Variants of a nanobody against a bacterial antidote protein

The target is a putative addiction module antidote protein from Ottowia beijingensis, possibly a single domain of it; such proteins belong to bacterial toxin-antitoxin systems. The surface addressed here poses a mixed problem. Greasy and aromatic side chains sit close to acids and bases, so a binder has to cover the first without leaving the second unpaired. The binder is a nanobody, which meets its target mainly through three loops, CDR1, CDR2 and CDR3. Nothing here was measured at the bench: structures and binding effects alike are computed predictions.

Target sequence: MALELQDEQRTIRIKTRPFDMANYLGSEAEITEYLRQALEDGDPAELAAALGDIARARGMTQLARDTGLSRESLYESLSGERAPSSETLFKVIRAMGYKLSLQARP

Starting nanobody: QVQLQESGGGLVQPGGSLRLSCAASGSTLSGKKVGWYRQAPGKQREPVAISIFTNRGIYAEPVKGRFTISRDNAQNKVYLQMNSLKPEDTAVYYCWLAPYLRDDESWGQGTQVTVSS

Predicted complex (target, then binder):
């Protein structure tokens, strides 16, 4: 994958199918950095969309099992169209194996 | 039903600048991937810049450091600031909205950018 997620200038390779961010999240390091960037922006809809990209990259069926939510509910909640409930966000983040922590901004 | 309308193309000398705008209607841009592709004569359409978050973009290697994508979700617009233009940047530039749920990707009609001395 030519996409480099850790700097302001990233490379995109041409593909024959529509762009899908999930196709650029091939390692846990890439996934973790992508999530960090989404959280830095602070927009709940963008965070939800990022979690949706990660869910598609890792497997939506497994996430549904781990959260206790239906695949349809997850697809809708993580679409990025609108902000999901805080309950859904916390369930998904925990199921993905992350802890939330706070760091004061400078 | 999503419609994308580009503007801001034109003829410019090498080293010059242009700012492209894309106005979206029929759907909001918030939370979606939106950006710019280009197609030079005889070449395949290629991605140029994609806004993945409101304050974050992904850029093709040839345009890194020269082009900046931005968006205004409240006005439902996306912009491409193109600086230090080169003849190789000559192309039709298309606004693009990524597939969403059951909706296919959407394309604008394109705006011509010509960089020549």
């Amino acid at each position: 994958m030519a996409l480099e997620l850790q700097d302001e200038q990233r490379t995109i390779r041409i593909k024959t199918r529509p762009f899908d961010m999930a196709n650029y999240l091939g390692s846990e390091a890439e996934i973790t950095e992508y999530l960090r960037q989404a959280l830095e922006d602070g927009d709940p809809a963008e965070l939800a969309a990022a979690l949706g990209d990660i869910a598609r990259a890792r497997g939506m069926t497994q996430l549904a099992r781990d959260t206790g939510l239906s695949r349809e509910s997850l697809y809708e909640s993580l679409s990025g169209e609108r902000a999901p409930s805080s309950e859904t966000l916390f369930k998904v983040i925990r199921a993905m194996g992350y802890k939330l922590s706070l760091q004061a901004r400078p | 039903q999503v419609q994308l309308q580009e503007s801001g193309g034109g003829l410019v000398q090498p080293g010059g600048s242009l700012r492209l705008s894309c106005a979206a209607s029929g759907s909001t841009l918030s939370g979606k991937k939106v950006g710019w592709y280009r197609q030079a004569p005889g070449k395949q359409r290629e991605p140029v810049a994609i806004s993945i978050f409101t304050n974050r973009g992904i850029y093709a290697e040839p345009v890194k450091g020269r082009f900046t994508i931005s968006r205004d979700n409240a006005q439902n617009k996306v912009y491409l600031q193109m600086n230090s233009l080169k003849p190789e940047d000559t192309a039709v530039y298309y606004c693009w909205l990524a597939p969403y749920l059951r909706d296919d990707e959407s394309w604008g009609q394109g705006t011509q950018v010509t960089v020549s001395s």

Residues are numbered sequentially along each chain, not by an antibody scheme. In the starting model, the binder's F53 (CDR2) lies against the target's Y34, Q37, A38, E46 and A50, and its neighbor T54 hydrogen-bonds to the target's E46. The binder's K33 (CDR1) forms a salt bridge with the target's D53, and its R56 (CDR2) pairs with the target's E40 and D41. In CDR3, W96 covers the target's F19, while Y100 and L101 rest near the target's Y75 and S79. This is the first working design.

The first variant is Y59S/L101Y/E105I. Y59, at the end of CDR2, only grazes the target's R10, T11 and I12. L101 lies against the target's Y75 and S79, and E105, late in CDR3, against its P18. The trio is a poorer predicted binder, so the working design stays. The model gives no reliable placement for it, hence no new contacts to read. Y59S does give up an aromatic ring, a plausible loss, but the three replacements cannot be separated.

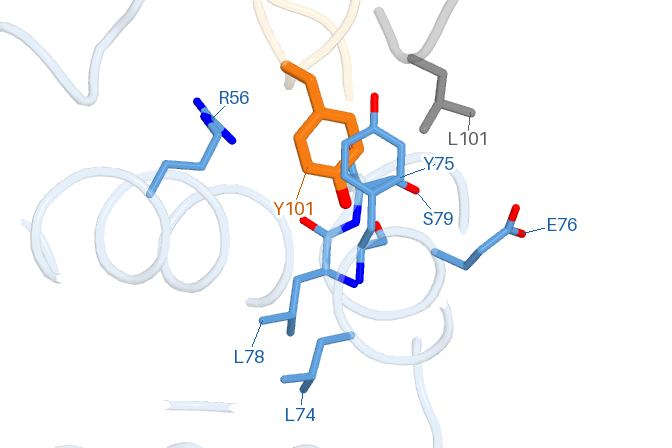
L101Y laid onto the earlier design's pose, with the old side chain gray, the new one orange and target residues including Y75 and S79 blue. Throughout, dashed lines are the polar contacts of just the one model drawn; the discussion ignores those that don't recur across predictions.

Next comes F53P/W96H/E105L. F53 covers the target's Y34, Q37, A38, E46 and A50; W96 covers its F19; E105 again touches its P18. This variant is predicted to bind worse and is set aside. Its pose is also uncertain. One inference is that proline and histidine offer less greasy surface than the phenylalanine and tryptophan they replace.

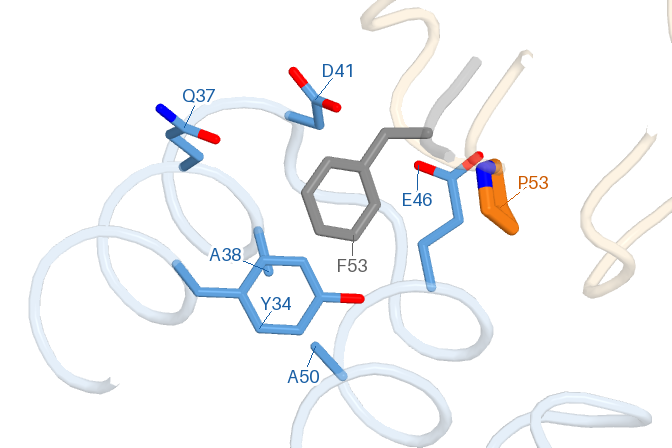
F53P laid onto the earlier design's pose, near the target's Y34, Q37, A38, E46 and A50.

The variant S30R/A98Y/L101I changes CDR1 once and CDR3 twice. S30 grazes the target's D43 and G80, A98 has no steady contact, and L101 rests on the target's Y75 and S79. Together the replacements are predicted to improve binding, and all three enter the working design. R30 now forms a salt bridge with the target's D43. Y98 lies against the target's F19 and D20 and hydrogen-bonds to its D20 and R56, while I101 keeps Y75 but loses S79. A positive side chain facing an acid probably helps, though the credit cannot be divided.

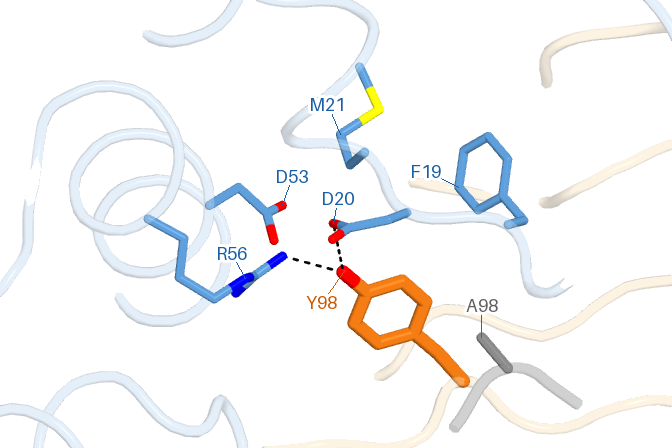
A98Y beside the target's F19, D20, M21, D53 and R56.

T54S/N55T/G57L works along CDR2. T54 makes two hydrogen bonds to the target's E46, one from its backbone and one from its side chain; N55 grazes the target's D41; G57 touches nothing steadily. The outcome is a poorer predicted binder, and the working design is unchanged. Yet S54 keeps both bonds to E46, T55 gains a hydrogen bond to D41, and the binder's I52 gains contact with F19 as the pose shifts. L57 still finds no steady partner. These contacts do not explain the loss.

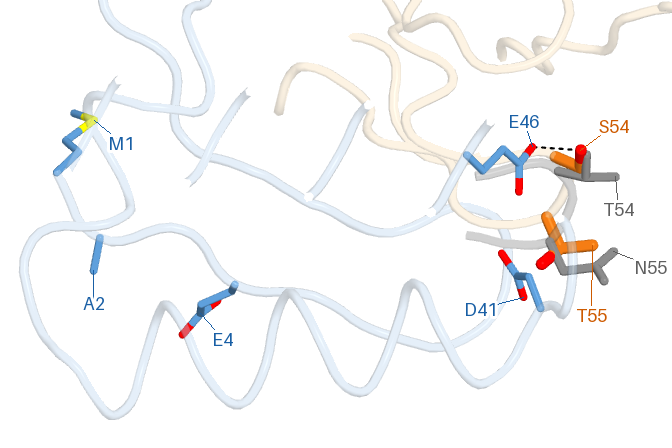
T54S and N55T, with the target's M1, A2, E4, D41 and E46 drawn.

R30N/G57I/Y98D returns to two residues introduced earlier. R30 holds its salt bridge with the target's D43, G57 is free of steady contacts, and Y98 touches the target's F19 and D20 and bonds to D20 and R56. Binding is predicted to be impaired, so none of the three is kept. There is no trustworthy pose to examine. Placing an acid at position 98, close to the target's acidic D20, may cause repulsion, but this is only one of three changes.

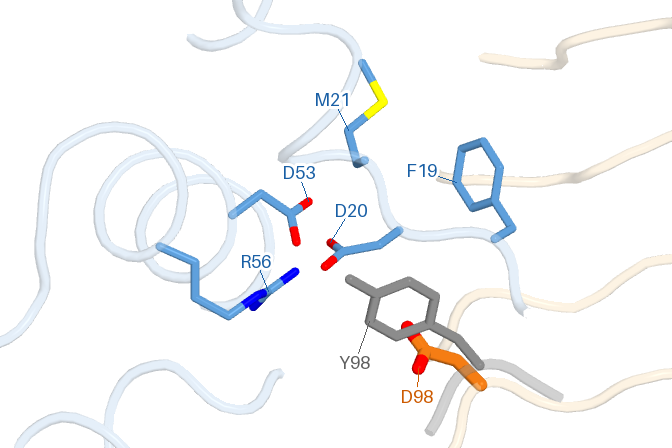
Y98D beside the target's F19, D20, M21, D53 and R56.

I52P/F53L/I58L swaps three greasy CDR2 residues for others. I52 grazes the target's M21 and Y34, F53 covers Y34, Q37, A38, E46 and A50, and I58 now sits on F19. This variant is a better predicted binder, and all three replacements are carried forward. P52 settles firmly on M21 and Y34, L53 keeps every old contact except A50, and L58 reaches Y24 as well as F19. The binder's N55 gains contact with E40, while Y98 loses its hydrogen bond to D20. Better greasy coverage is a reasonable explanation for the group, not for any one member.

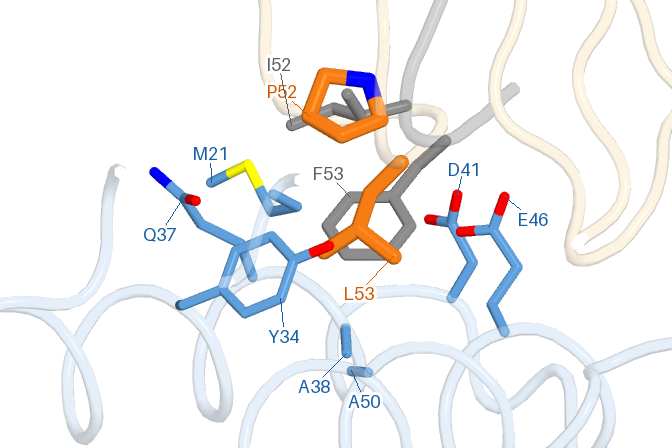
F53L and I52P near the target's M21, Y34, Q37, A38, D41, E46 and A50.

In L53K/R56G/E105D, L53 covers the target's Y34, Q37, A38 and E46, the binder's R56 packs against and hydrogen-bonds to Q37, and E105 only brushes P18. The trio is predicted to bind far worse, and the working design stands. No dependable pose comes out of the model. Lysine puts a charge where leucine was covering Y34 and A38, which is a likely cost, though its share is unknown.

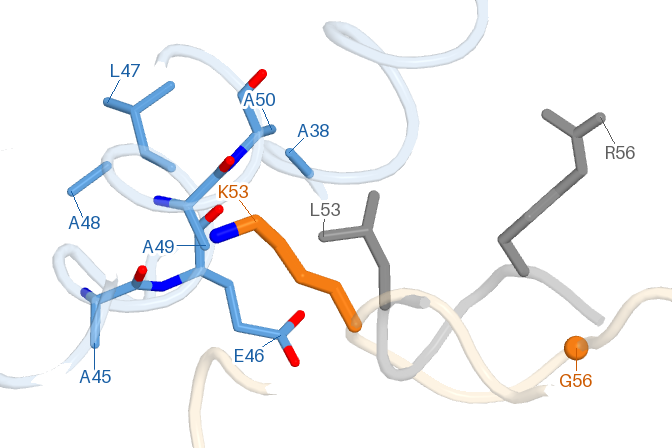
L53K and R56G laid onto the earlier design's pose, with target residues A38, A45 to A50 drawn.

P52K/R56I/I101T touches the same loop again, plus CDR3. P52 lies on the target's M21 and Y34, the binder's R56 holds Q37, and I101 grazes Y75. Predicted binding is severely impaired; nothing is carried forward. The new side chains cannot be placed with confidence. A charged lysine is a poor match for the greasy M21, so P52K may contribute.

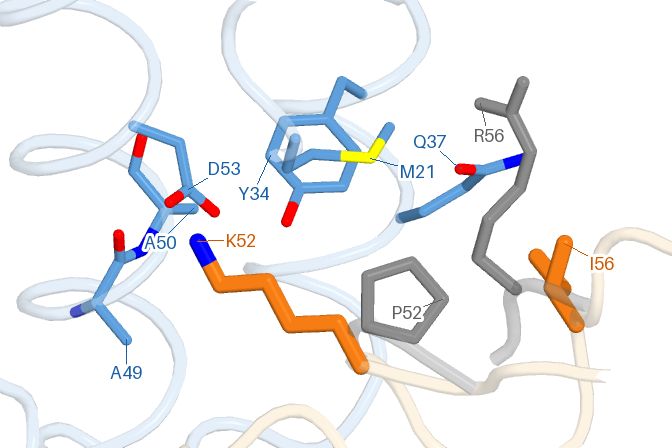
R56I and P52K laid onto the earlier design's pose, near the target's M21, Y34, Q37, A49, A50 and D53.

P52S/L58Y/D104Y follows. P52 rests on the target's M21 and Y34, L58 on its F19 and Y24, and D104 in CDR3 makes no steady contact. This is a much poorer predicted binder, and the working design remains. With no clear pose, the reason must stay tentative: serine is small and polar, so it probably covers M21 less well than proline does.

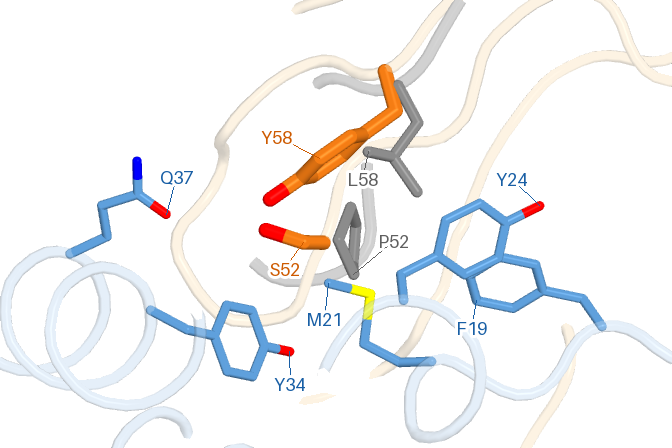
L58Y and P52S laid onto the earlier design's pose, near the target's F19, M21, Y24, Y34 and Q37.

P52Y/L58Y/Y98S tries tyrosine at both CDR2 positions. P52 and L58 have the contacts just described, and Y98 now merely brushes the target's P18 and F19. The variant is predicted to bind far worse and is dropped. Again the model cannot settle the interface. The larger, more polar tyrosine may fit poorly where L58 sits between F19 and Y24, but L58Y has been tested only in company.

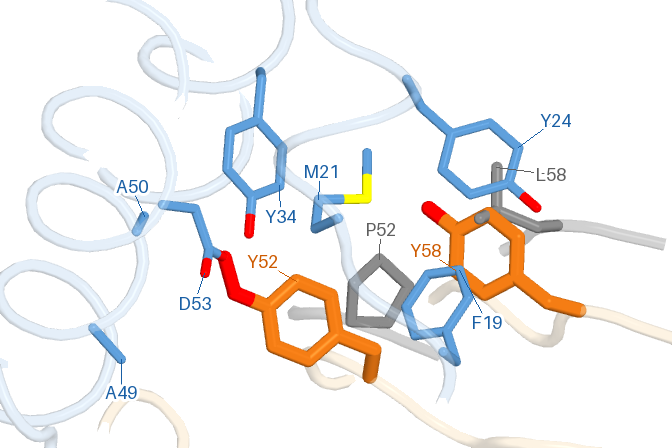
P52Y and L58Y near the target's F19, M21, Y24, Y34, A49, A50 and D53.

T54Q/W96V/Y100L spans CDR2 and CDR3. T54 makes its two hydrogen bonds to the target's E46, W96 covers F19, and Y100 packs against the target's R56. The result is a poorer predicted binder, leaving the working design as it was. Q54 keeps only the backbone bond to E46, V96 has no steady contact, and L100 moves to S79, G80 and E81. The shifted pose adds some contacts, including the binder's N73 to E46. Valine is probably too small to cover F19 as tryptophan does.

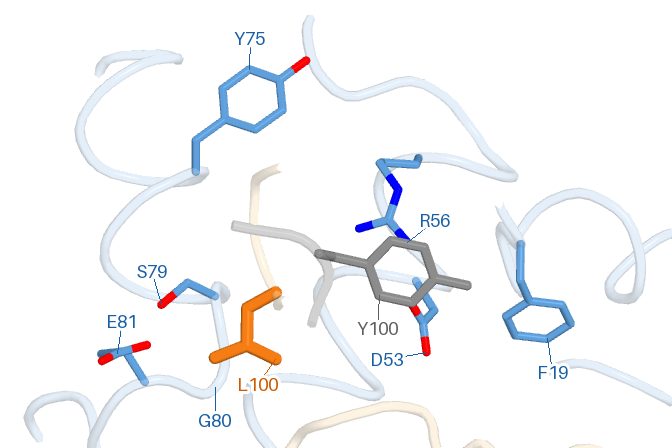
Y100L with the target's F19, D53, R56, Y75, S79, G80 and E81.

In T54Y/I101Y/E105K, T54 again starts with its paired bonds to the target's E46, while I101 grazes Y75 and E105 grazes P18. Binding is predicted to suffer heavily, and the trio is rejected. The binder now sits differently. Y54 contacts E33 and Q37 and has lost E46; Y101 moves to P18 and F19, with a hydrogen bond to the backbone of F19; K105 touches nothing steadily. Tyrosine's bulk may not fit where the small threonine met E46.

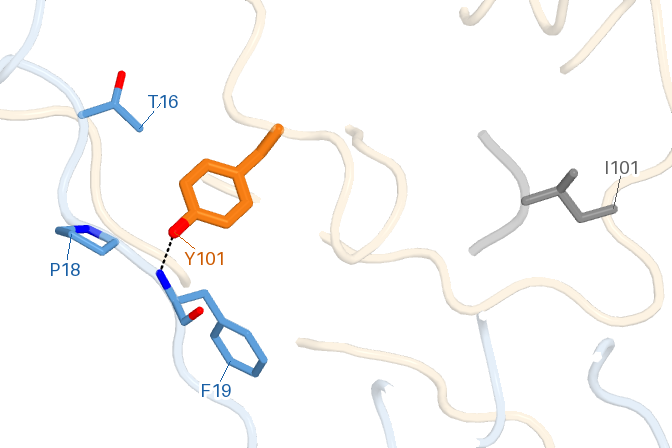
I101Y near the target's T16, P18 and F19, with the old binder laid onto the new pose.

R30K/L58Q/Y100F makes changes that look modest on paper. R30 forms the salt bridge with the target's D43, L58 covers F19 and Y24, and Y100 packs on the target's R56. This variant is a far poorer predicted binder, so the working design holds. Its pose is unreliable. Lysine keeps the positive charge, so charge alone gives no ready answer; the polar glutamine against F19 and Y24 is a more likely cost.

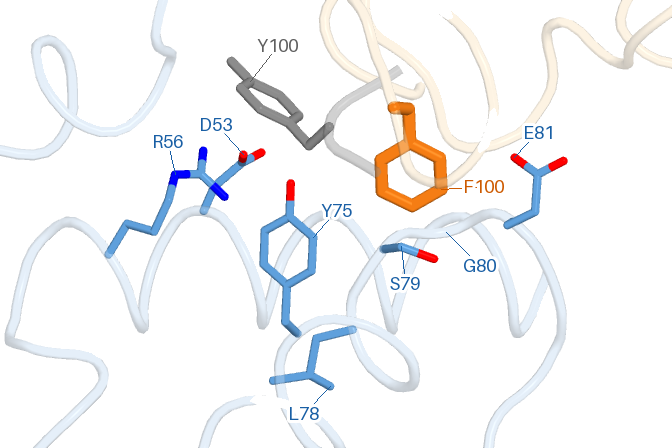
Y100F laid onto the earlier design's pose, near the target's D53, R56, Y75, L78, S79, G80 and E81.

R56F/G57L/P99R takes away one arginine and adds another. The binder's R56 packs against and hydrogen-bonds to the target's Q37, while G57 and P99 make no steady contact. The trio is predicted to improve binding, and all three replacements join the working design. F56 spreads over the target's R10, M21, Y34 and Q37. L57 only grazes R10, and R99 only grazes E81. Nearby, the binder's Y37 reaches R17, P47 reaches K15 and P52 adds F19. An aromatic ring suits the greasy M21 and Y34, so F56 probably helps, but it was not tested alone.

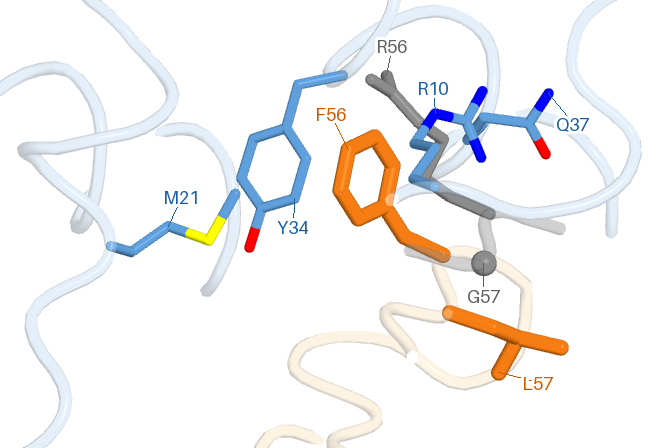
R56F and G57L with the target's R10, M21, Y34 and Q37.

R30T/F56K/Y100F starts from that design. R30 now touches the target's D43 and A45 besides its salt bridge with D43; F56 covers R10, M21, Y34 and Q37; Y100 packs on R56, Y75 and S79. Predicted binding is much worse, and nothing is kept. T30 only grazes its neighbors, F100 loses S79, and K56 swings to a salt bridge with D7. One new charge pair probably does not repay the broad contact that F56 gave up.

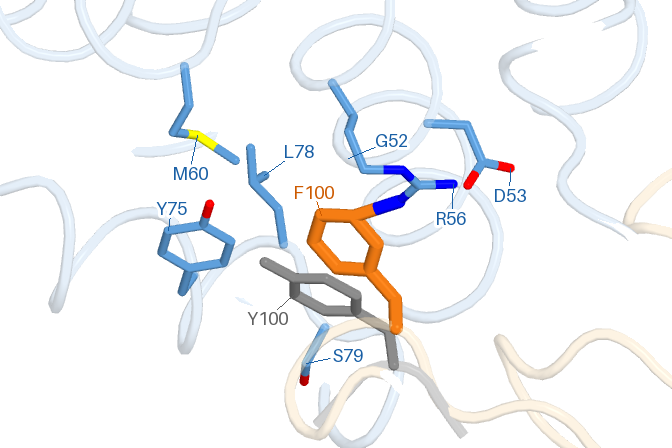
Y100F near the target's G52, D53, R56, M60, Y75, L78 and S79.

G31Y/K33H/L53Y moves into CDR1. G31 skims the target's A45, E46, A49, S79 and G80. K33 packs on F19 and forms a salt bridge with D53, and L53 covers Y34, A38 and A50. The trio is predicted to impair binding severely, so the working design is retained. No convincing pose is available. Glycine is already close to five target residues, so a large tyrosine there may simply lack room.

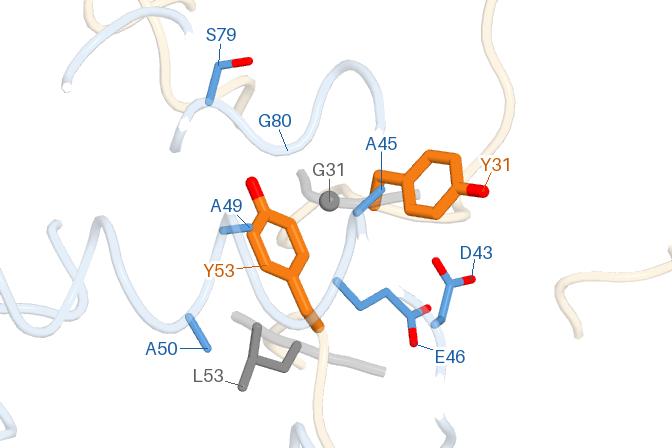
L53Y and G31Y near the target's D43, A45, E46, A49, A50, S79 and G80.

R30V/K33S/L58I replaces two basic residues and one leucine. R30 pairs with the target's D43, K33 with its D53, and L58 covers R10, F19 and Y24. This is a far poorer predicted binder and goes no further. V30 still packs on D43, A45 and E46 but cannot form a salt bridge, S33 has no steady contact, and I58 shifts to I12 and M21. Losing two positive charges that faced acids is the likeliest reason, though L58I may share in it.

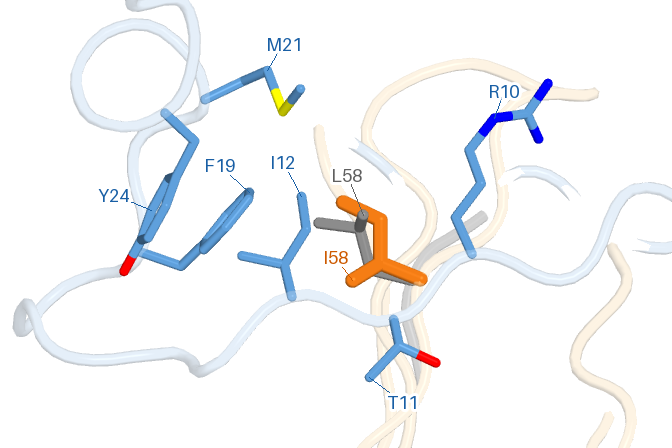
L58I with the target's R10, T11, I12, F19, M21 and Y24.

In R30S/P52I/Y100G, R30 again pairs with the target's D43, P52 lies on F19, M21 and Y34, and Y100 on R56, Y75 and S79. The variant is predicted to bind far worse, and the working design is unchanged. S30 keeps a hydrogen bond to D43, and I52 touches the same three residues as P52. G100, however, only grazes the target's R56. Losing that aromatic side chain is the plainest candidate, but it is not isolated.

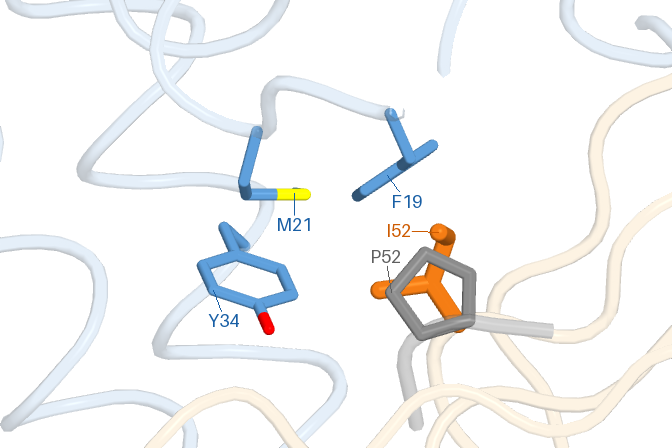
P52I with the target's F19, M21 and Y34.

F56E/L58E/E105F exchanges greasy for acidic in CDR2 and the reverse in CDR3. F56 covers the target's R10, M21, Y34 and Q37; L58 covers R10, F19 and Y24; E105 forms a salt bridge with R17 and packs on P18. This too is a far poorer predicted binder, and it is discarded. The model places none of the new side chains confidently. Acids are poor partners for the greasy M21 and F19, which probably matters even with R10 nearby.

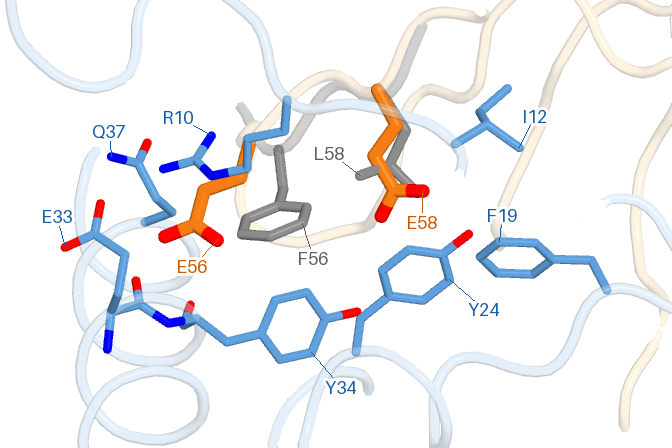
L58E and F56E laid onto the earlier design's pose, near the target's R10, I12, F19, Y24, E33, Y34 and Q37.

The best design overall is therefore the one that took in R56F/G57L/P99R on top of S30R/A98Y/L101I and I52P/F53L/I58L. It is predicted to bind far better than the starting nanobody, with a confidently modelled interface.

Best design: QVQLQESGGGLVQPGGSLRLSCAASGSTLRGKKVGWYRQAPGKQREPVAISPLTNFLLYAEPVKGRFTISRDNAQNKVYLQMNSLKPEDTAVYYCWLYRYIRDDESWGQGTQVTVSS

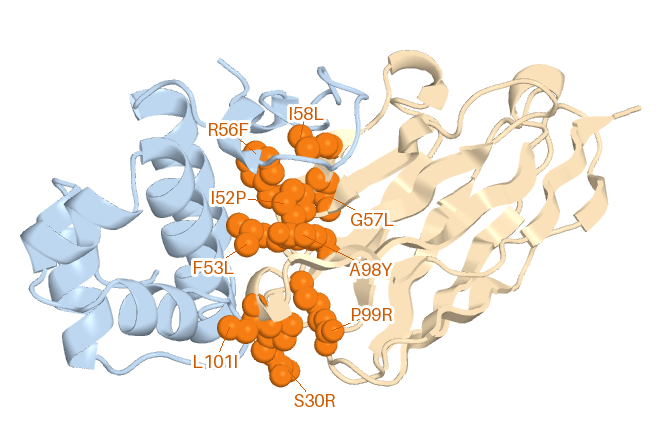
The whole final complex, target pale blue and binder pale orange, with side chains that differ from the start as orange spheres.

What does this target want from a binder? The predictions favor a greasy CDR2 surface with charged or polar contacts around it. At position 52, proline sits on the target's F19, M21 and Y34; lysine, serine, tyrosine and isoleucine all appear in losing trios, although isoleucine keeps the same contacts. Position 53 favors leucine against Y34, A38 and A50, with proline, lysine and tyrosine in losing company. Position 58 favors leucine on F19 and Y24 over tyrosine, glutamine, isoleucine or glutamate. Position 56 favors phenylalanine across M21 and Y34; glycine, isoleucine, lysine and glutamate there all belong to variants that lose.

Around that surface, the predictions favor positive side chains facing acids: R30 toward the target's D43 and K33 toward its D53. Every variant that replaces either one fares worse, even R30K, which keeps the charge. A small threonine at 54 suits the target's E46, and serine, glutamine and tyrosine bring no gain. In CDR3, the predictions favor W96 over F19, Y100 beside the target's R56 and Y75, and an acid at 105 that can pair with R17, where glutamate outlasts even aspartate.

The things to avoid are charge in the greasy CDR2 contacts, bulk at G31 or T54, and loss of the large aromatic side chains at 96 and 100. All of this carries one caution: replacements always came in threes, so these are patterns across variants, not proven effects of single residues. Whether any of these designs truly binds remains unknown.